Reading a nanobody interface on a Sphingomonas DUF6894 protein

Our starting design is a nanobody (VHH) modelled against a DUF6894 domain-containing protein from Sphingomonas, possibly just one domain of it. Every structure and binding outcome here is a computational estimate, and none has been measured.

Target sequence: MLRYFFYIRDGQTFVDLQGTELADIHAAKREAVQFAGHLLSDQPDTAWDGTKWVLRVTDANDLTLFSLTFFATDGAVNCH

Starting nanobody: EVQLVESGGGLVQAGGSLRLSCVASGITLSGNYLAWYRQPPGNERDWVATIYNNIILYADSVKGRFTVSRDNAKNTLYLQMNSLEPEDTATYYCWDGTNKIWGQGTLVTVSS

Predicted structure:
């Protein structure tokens, strides 16, 4: 069991002071995707405001283990 | 039948404190994506705070003044509001994003 810390949007840092104990990094990645899905579902307009949405996950020493990045791109205006 | 019921709203003087409760029935809140929103009179619903497992997020306007917590034994989400300002006047709603359920709301009025 390791403790994983979740941070959202580097420009609007949310600090996870307690962390969450999870079995392994695979479990942490699943939790990160589930959490990101809830945030995006809650605030769907933020995906289109032109800012990358980043969820950063660290260990207890602030070592970045992985991150999720979301951004939206208009396809219709970029025809070939 | 799944319900969220908020309580604890009322009239309070600026600088005062209130504790809001959101009691769930028909579902278990543990592990769910839970949030508090507020709707000032005549305005859109604004995000206040989120709790998911041990991850807690606050809107900048309430950071340091509001505290969200959850009591799994009572199946209840709490919002402790301190140092209240007139701008905090709103109807406060709890939200379960896992089940997509809103509460009915509880009115908080902060007078100067």

Residues are numbered sequentially along each chain, without an antibody numbering scheme. The nanobody meets a target helix and the strands beside it. From CDR2, Y52 and N53 hydrogen bond to the helix's E31, I55 rests against target F6 and F35, and L57 against target I8 and F14. Further along the helix, target D42 takes hydrogen bonds from Y33 in CDR1, Y37 in the framework and W95 in CDR3, while the binder's K100 bonds to target S41. Each mutant is built on, and compared with, the best design so far, which we call the reference.

What happens if we change Y to F at position 33 and I to F at position 55?

Result: predicted binding is about the same, and the reference stays. Without a hydroxyl, F33 gives up the hydrogen bond to target D42, and it also leaves F35. The larger F55 keeps target F6 and F35 while reaching F14 and E31. Added packing may offset the missing bond, though the pair cannot be separated.

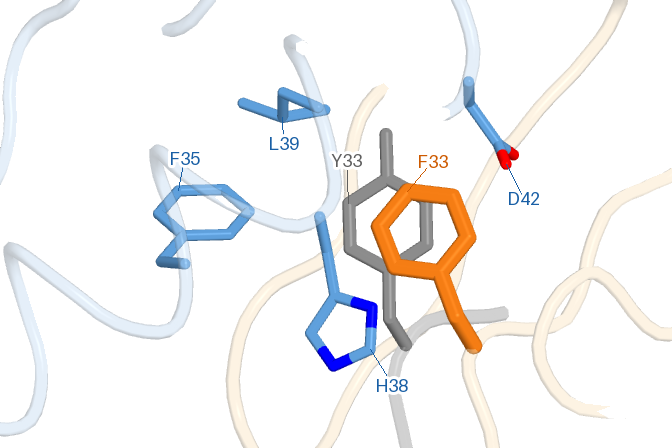
Y to F at position 33, old side chain in gray and new in orange, with target F35, H38, L39 and D42 in blue. Throughout, dashed lines are the polar contacts of just the one model drawn; only those that persist from model to model count as bonds in the text.

What about Y to H at position 33 with I to H at position 56?

Result: a predicted gain, making this the reference. The smaller H33 still bonds to target D42 and lies against H38 and L39. In CDR2, I56 only grazed target V15, whereas H56 packs against the loop residue Q18 and hydrogen bonds to it, as a polar ring can. Binder W47 and T50 also settle onto target L39 and F35, and Y37 switches its bond from D42 to Q43. Either mutation could be responsible.

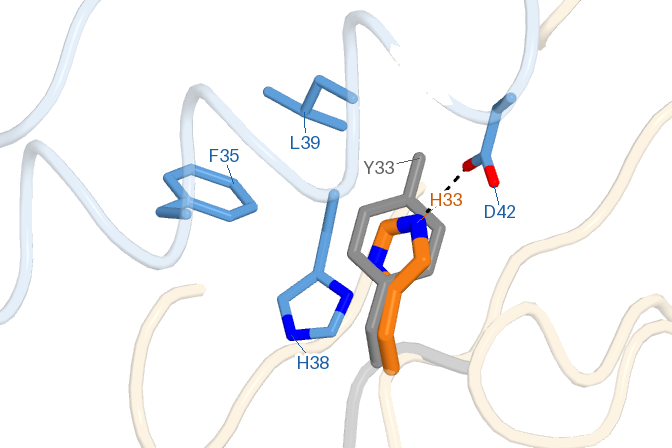
Y to H at position 33, beside target F35, H38, L39 and D42.

How does the binder take N to K at position 54 and I to P at position 55?

Result: a large predicted loss, with no reliable pose. N54 only brushed target G19 and T20, but I55 covered the aromatic F6 and F35. Proline could weaken that hydrophobic contact and distort CDR2, although the lysine may share the blame.

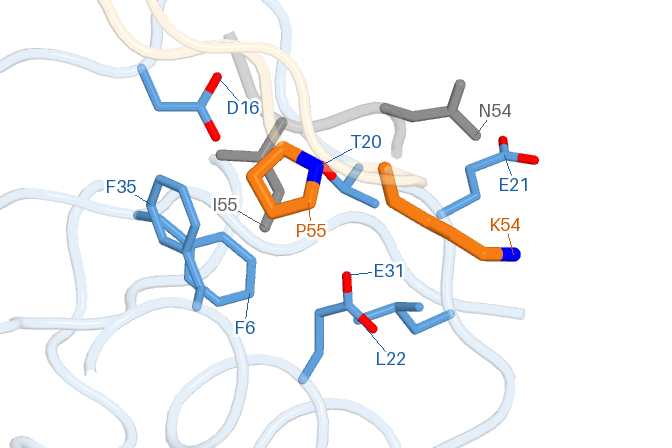
N to K at position 54 and I to P at position 55, near target F6, T20, E31 and F35.

And H to P at position 56, alone?

Result: the predicted loss is large, and the binder cannot be placed with confidence. Proline cannot reproduce the histidine's hydrogen bond to target Q18. It also lacks a backbone NH and restricts the chain, so it may disturb the shape of CDR2.

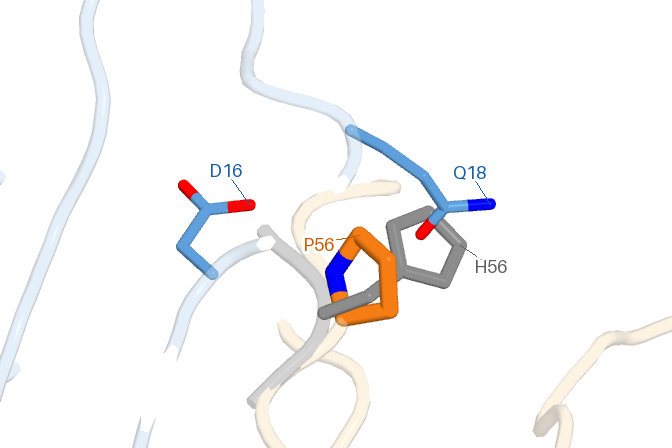
H to P at position 56, laid onto the earlier pose beside target D16 and Q18.

What follows from Y to W at position 52?

Result: this mutant shows a predicted loss. Y52 lies on the target helix at F35 and H38, and tryptophan extends that footprint to E31 and Q34. Elsewhere, binder W95 loses its bond to target D42. The bulkier ring may fit less comfortably despite touching more.

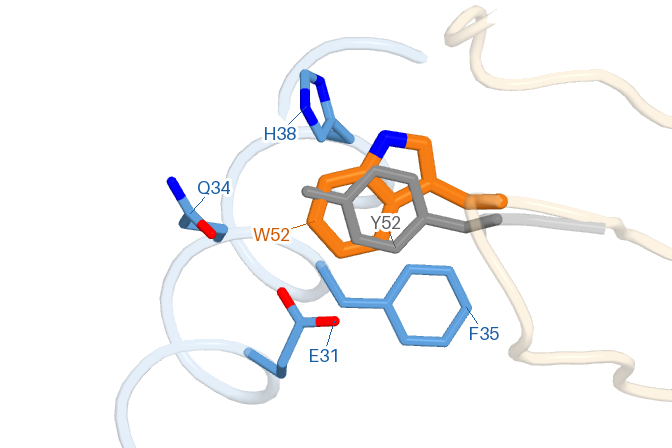
Y to W at position 52, with target E31, Q34, F35 and H38.

Suppose we change W to S at position 95?

Result: a predicted loss, and the pose becomes uncertain. In the reference, this CDR3 tryptophan both leans on target D42 and hydrogen bonds to it. Serine is probably too short to do either, and may leave neighbouring binder residues unsupported.

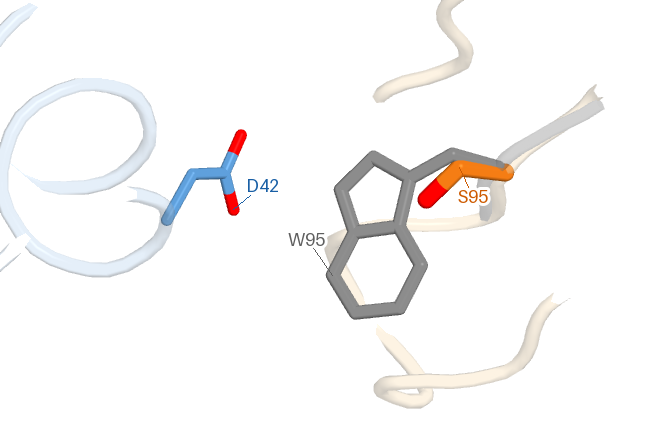
W to S at position 95, laid onto the earlier pose near target D42.

What does Y to R at position 58 do?

Result: it brings a predicted gain and becomes the reference. Both residues pair backbone to backbone with V15 on a target strand, but arginine's long side chain also lies against target L17. Binder N54 now packs against target T20 and bonds to it through the backbone, and L57 adds contact with F14. CDR2 as a whole seems to sit better.

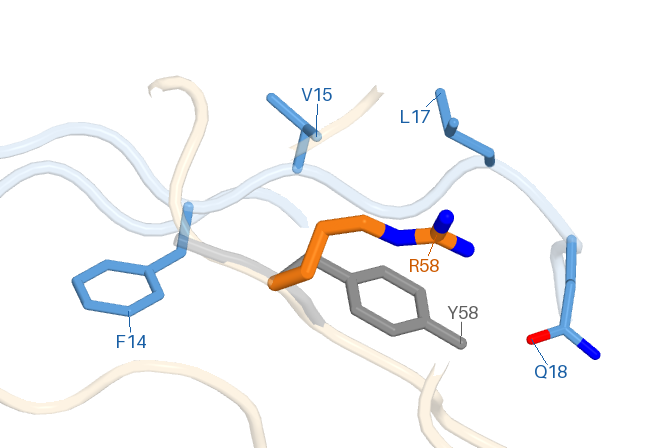
Y to R at position 58, alongside target F14, V15, L17 and Q18.

How do N to S at position 54 and R to S at position 58 compare?

Result: together they give a predicted loss. The backbone bonds to target T20 and V15 survive, but the short serines give up the packing on T20 and L17, and binder D60 comes off V15. Thinner packing along this edge is a plausible cause.

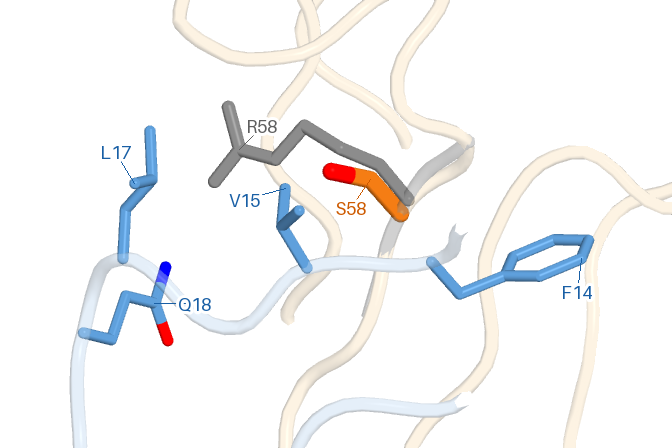
R to S at position 58, near target F14, V15, L17 and Q18.

What if we change G to H at position 97?

Result: a large predicted loss follows, without a dependable pose. G97 in CDR3 makes only glancing contact with target D42. Glycine takes little room and allows unusual backbone angles, so a ring here may crowd the helix or strain the loop.

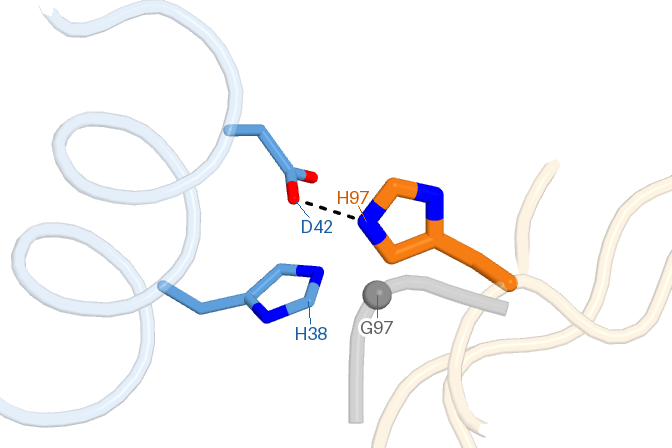
G to H at position 97, near target H38 and D42.

Where does N to T at position 54 take us?

Result: to a predicted gain and a new reference. Threonine keeps the backbone bond to target T20 and replaces asparagine's packing with a further hydrogen bond to that residue. Its short, branched side chain probably holds the hydroxyl well for this polar loop.

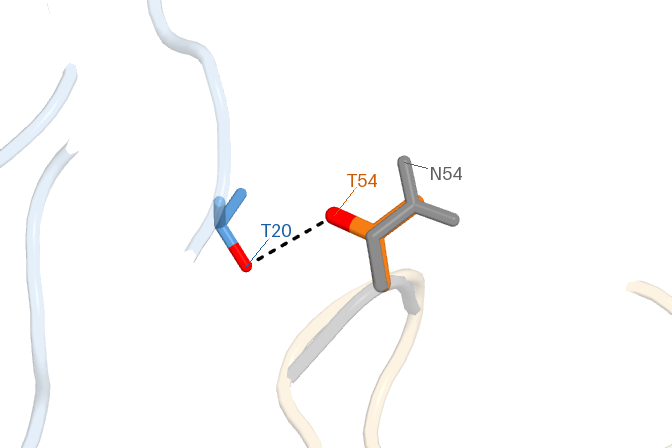
N to T at position 54, facing target T20.

What comes of R to V at position 58 and A to L at position 59?

Result: another predicted gain, and both mutations carry forward. V58 gives up target L17 but keeps the backbone bond to V15, and valine generally suits strand geometry. A59 touched target F14, while the longer L59 reaches Q12 too. Either change may help, and the L17 contact appears dispensable.

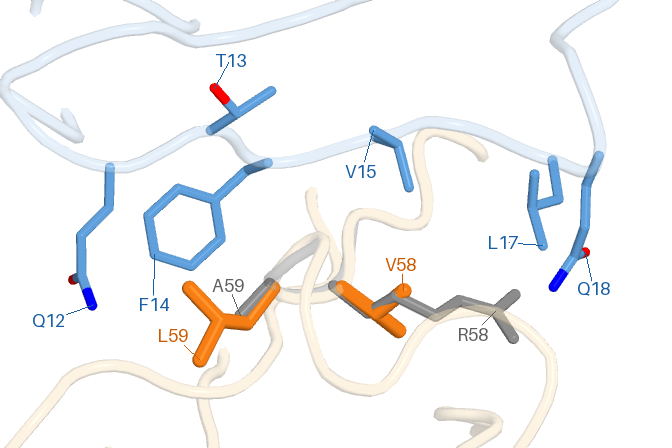
R to V at position 58 and A to L at position 59, along target Q12, F14, V15 and L17.

Now consider L to H at position 57 and K to L at position 100. What do you expect?

Result: a large predicted loss, with no trustworthy placement. L57 sits among target F6, I8, F14, D16 and F35, a mostly hydrophobic pocket likely to disfavor histidine. K100 bonds to target S41 and forms a salt bridge with D42, and leucine can do neither. Either disruption might suffice.

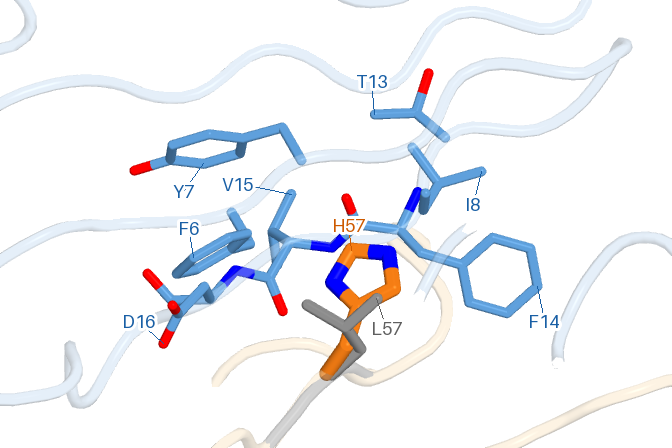
L to H at position 57, laid onto the earlier pose among target F6, I8, F14 and D16.

How about I to E at position 55 with K to Q at position 100?

Result: the predicted loss is again large and the pose unresolved. Glutamate would bring charge to target F6 and F35, near the acidic E31, where isoleucine offers a nonpolar surface. Glutamine can hydrogen bond but cannot keep the salt bridge to target D42. We cannot apportion the cost.

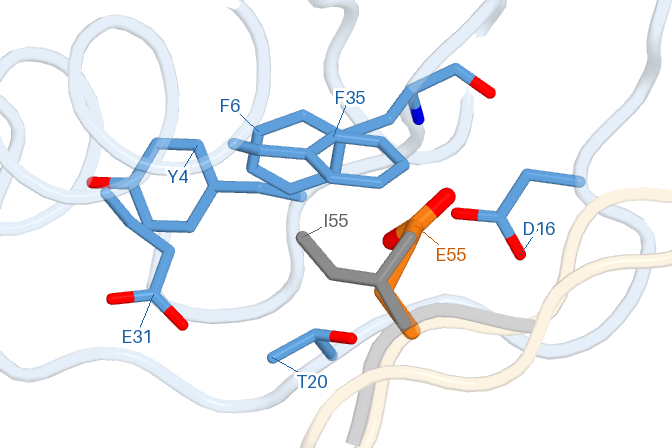
I to E at position 55, laid onto the earlier pose near target F6, D16, E31 and F35.

What happens with H to Y at position 33, restoring the starting residue?

Result: no appreciable predicted change, so H33 stays. Both rings contact target H38 and L39 and bond to D42, though binder K100 loses its bond to S41 in this mutant. Histidine here is therefore unlikely to explain the earlier gain by itself.

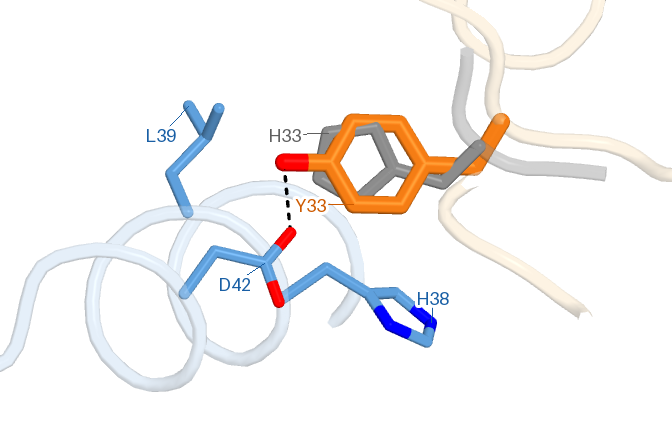
H to Y at position 33, against target H38, L39 and D42.

What is the effect of Y to N at position 52?

Result: a large predicted loss. Asparagine keeps target F35 and hydrogen bonds to H38, but surrenders the ring's packing on Q34 and H38. Binder T54 also trades a hydrogen bond to target T20 for packing. The new polar contact seems a poor substitute for a flat ring on the helix.

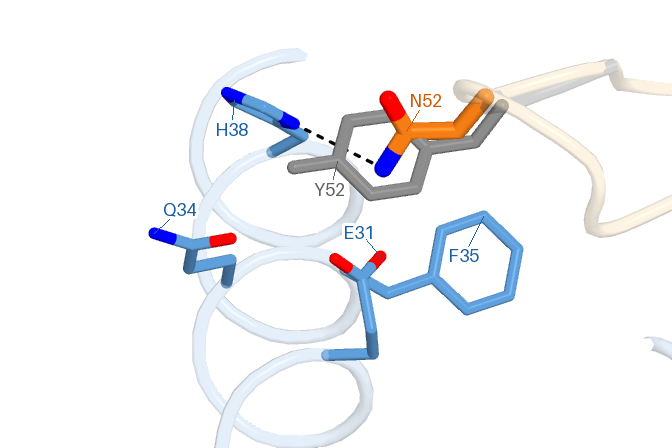
Y to N at position 52, with target E31, Q34, F35 and H38.

And H to Y at position 56?

Result: predicted binding holds about level, and H56 remains. Tyrosine packs against target Q18 without the hydrogen bond, and some binder contacts with target Q34, L39 and Q43 slip away. A ring against Q18 may matter more than the bond.

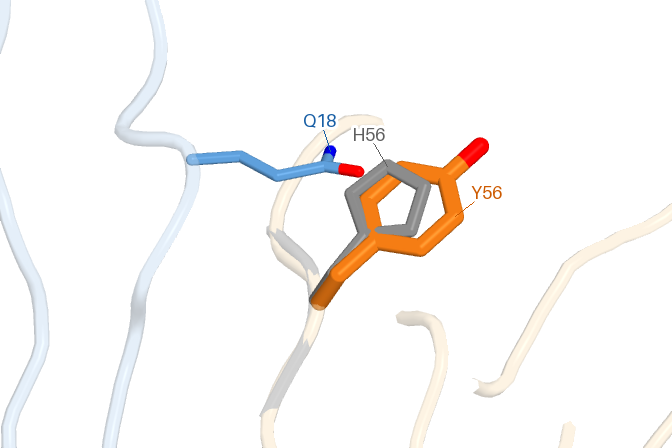
H to Y at position 56, beside target Q18.

What do Y to W at position 52 and V to T at position 58 do together?

Result: they produce a predicted loss. W52 touches the same target Q34, F35 and H38, T58 keeps the backbone bond to V15, and binder K100 even adds a bond to the backbone of S41. These contacts do not explain the outcome, though tryptophan also cost something alone.

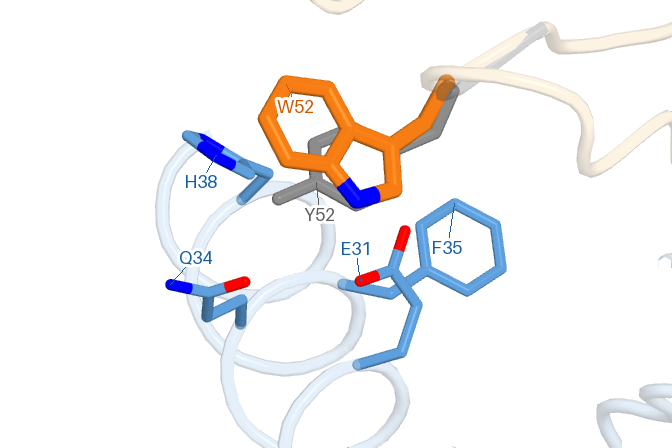
Y to W at position 52, over target E31, Q34, F35 and H38.

How does the design fare with L to F at position 59 and G to R at position 97?

Result: it suffers a large predicted loss. F59 meets target Q12 and F14 as leucine does, and R97 gains packing and a salt bridge with D42. Yet binder H33 and Y37 lose their bonds to target D42 and Q43, and T50 leaves F35. As with histidine, bulk at 97 may upset the fit, though F59 cannot be cleared.

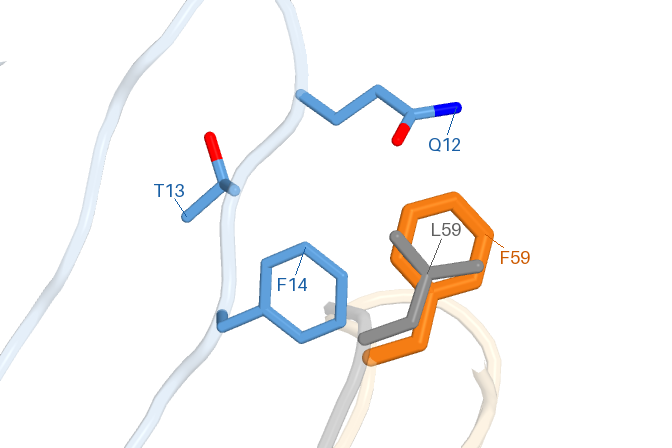
L to F at position 59, next to target Q12, T13 and F14.

What about Y to R at position 52 and L to I at position 59?

Result: a large predicted loss. R52 keeps target F35 and H38 and bonds to the latter, but leaves Q34. I59 keeps target F14 but not Q12, and binder N53 loses its bond to E31. This fits a preference for tyrosine at 52, without isolating it.

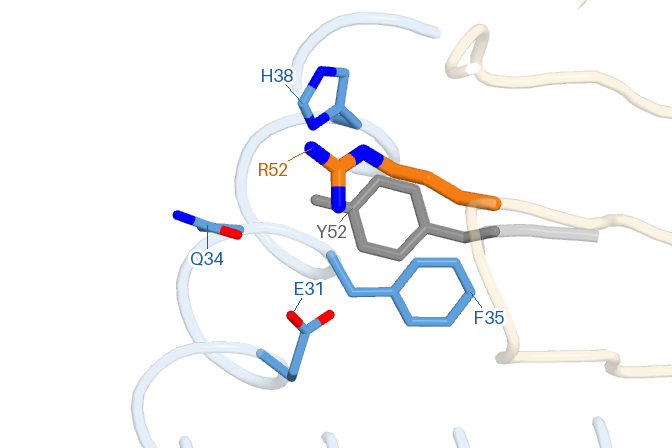
Y to R at position 52, with target E31, Q34, F35 and H38.

The best design overall carries H33, T54, H56, V58 and L59. It shows a large predicted gain over the start, with a confidently modelled interface.

Final nanobody: EVQLVESGGGLVQAGGSLRLSCVASGITLSGNHLAWYRQPPGNERDWVATIYNTIHLVLDSVKGRFTVSRDNAKNTLYLQMNSLEPEDTATYYCWDGTNKIWGQGTLVTVSS

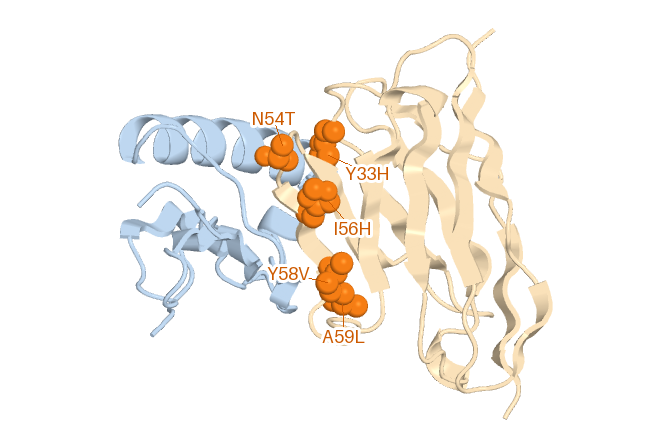
The final complex, target in pale blue and binder in pale orange, with side chains that differ from the start as orange spheres.

So what does this target want? The predictions favor an interface carried largely by CDR2. Nonpolar side chains at binder positions 55 and 57 cover the patch around target F6 and F35, and L59 covers F14. Position 58 pairs its backbone with target V15, T54 bonds to T20, and histidine or tyrosine at 56 rests on Q18. On the helix, they favor tyrosine at 52, histidine or tyrosine at 33, a positive K100 beside target D42, and keeping W95 and G97.

They disfavor proline at 56, bulk at 97 and every tested replacement of Y52. On the weaker evidence of paired mutations, they also argue against proline or charge at 55, histidine at 57, serines at 54 and 58 together, and removing the charge at 100.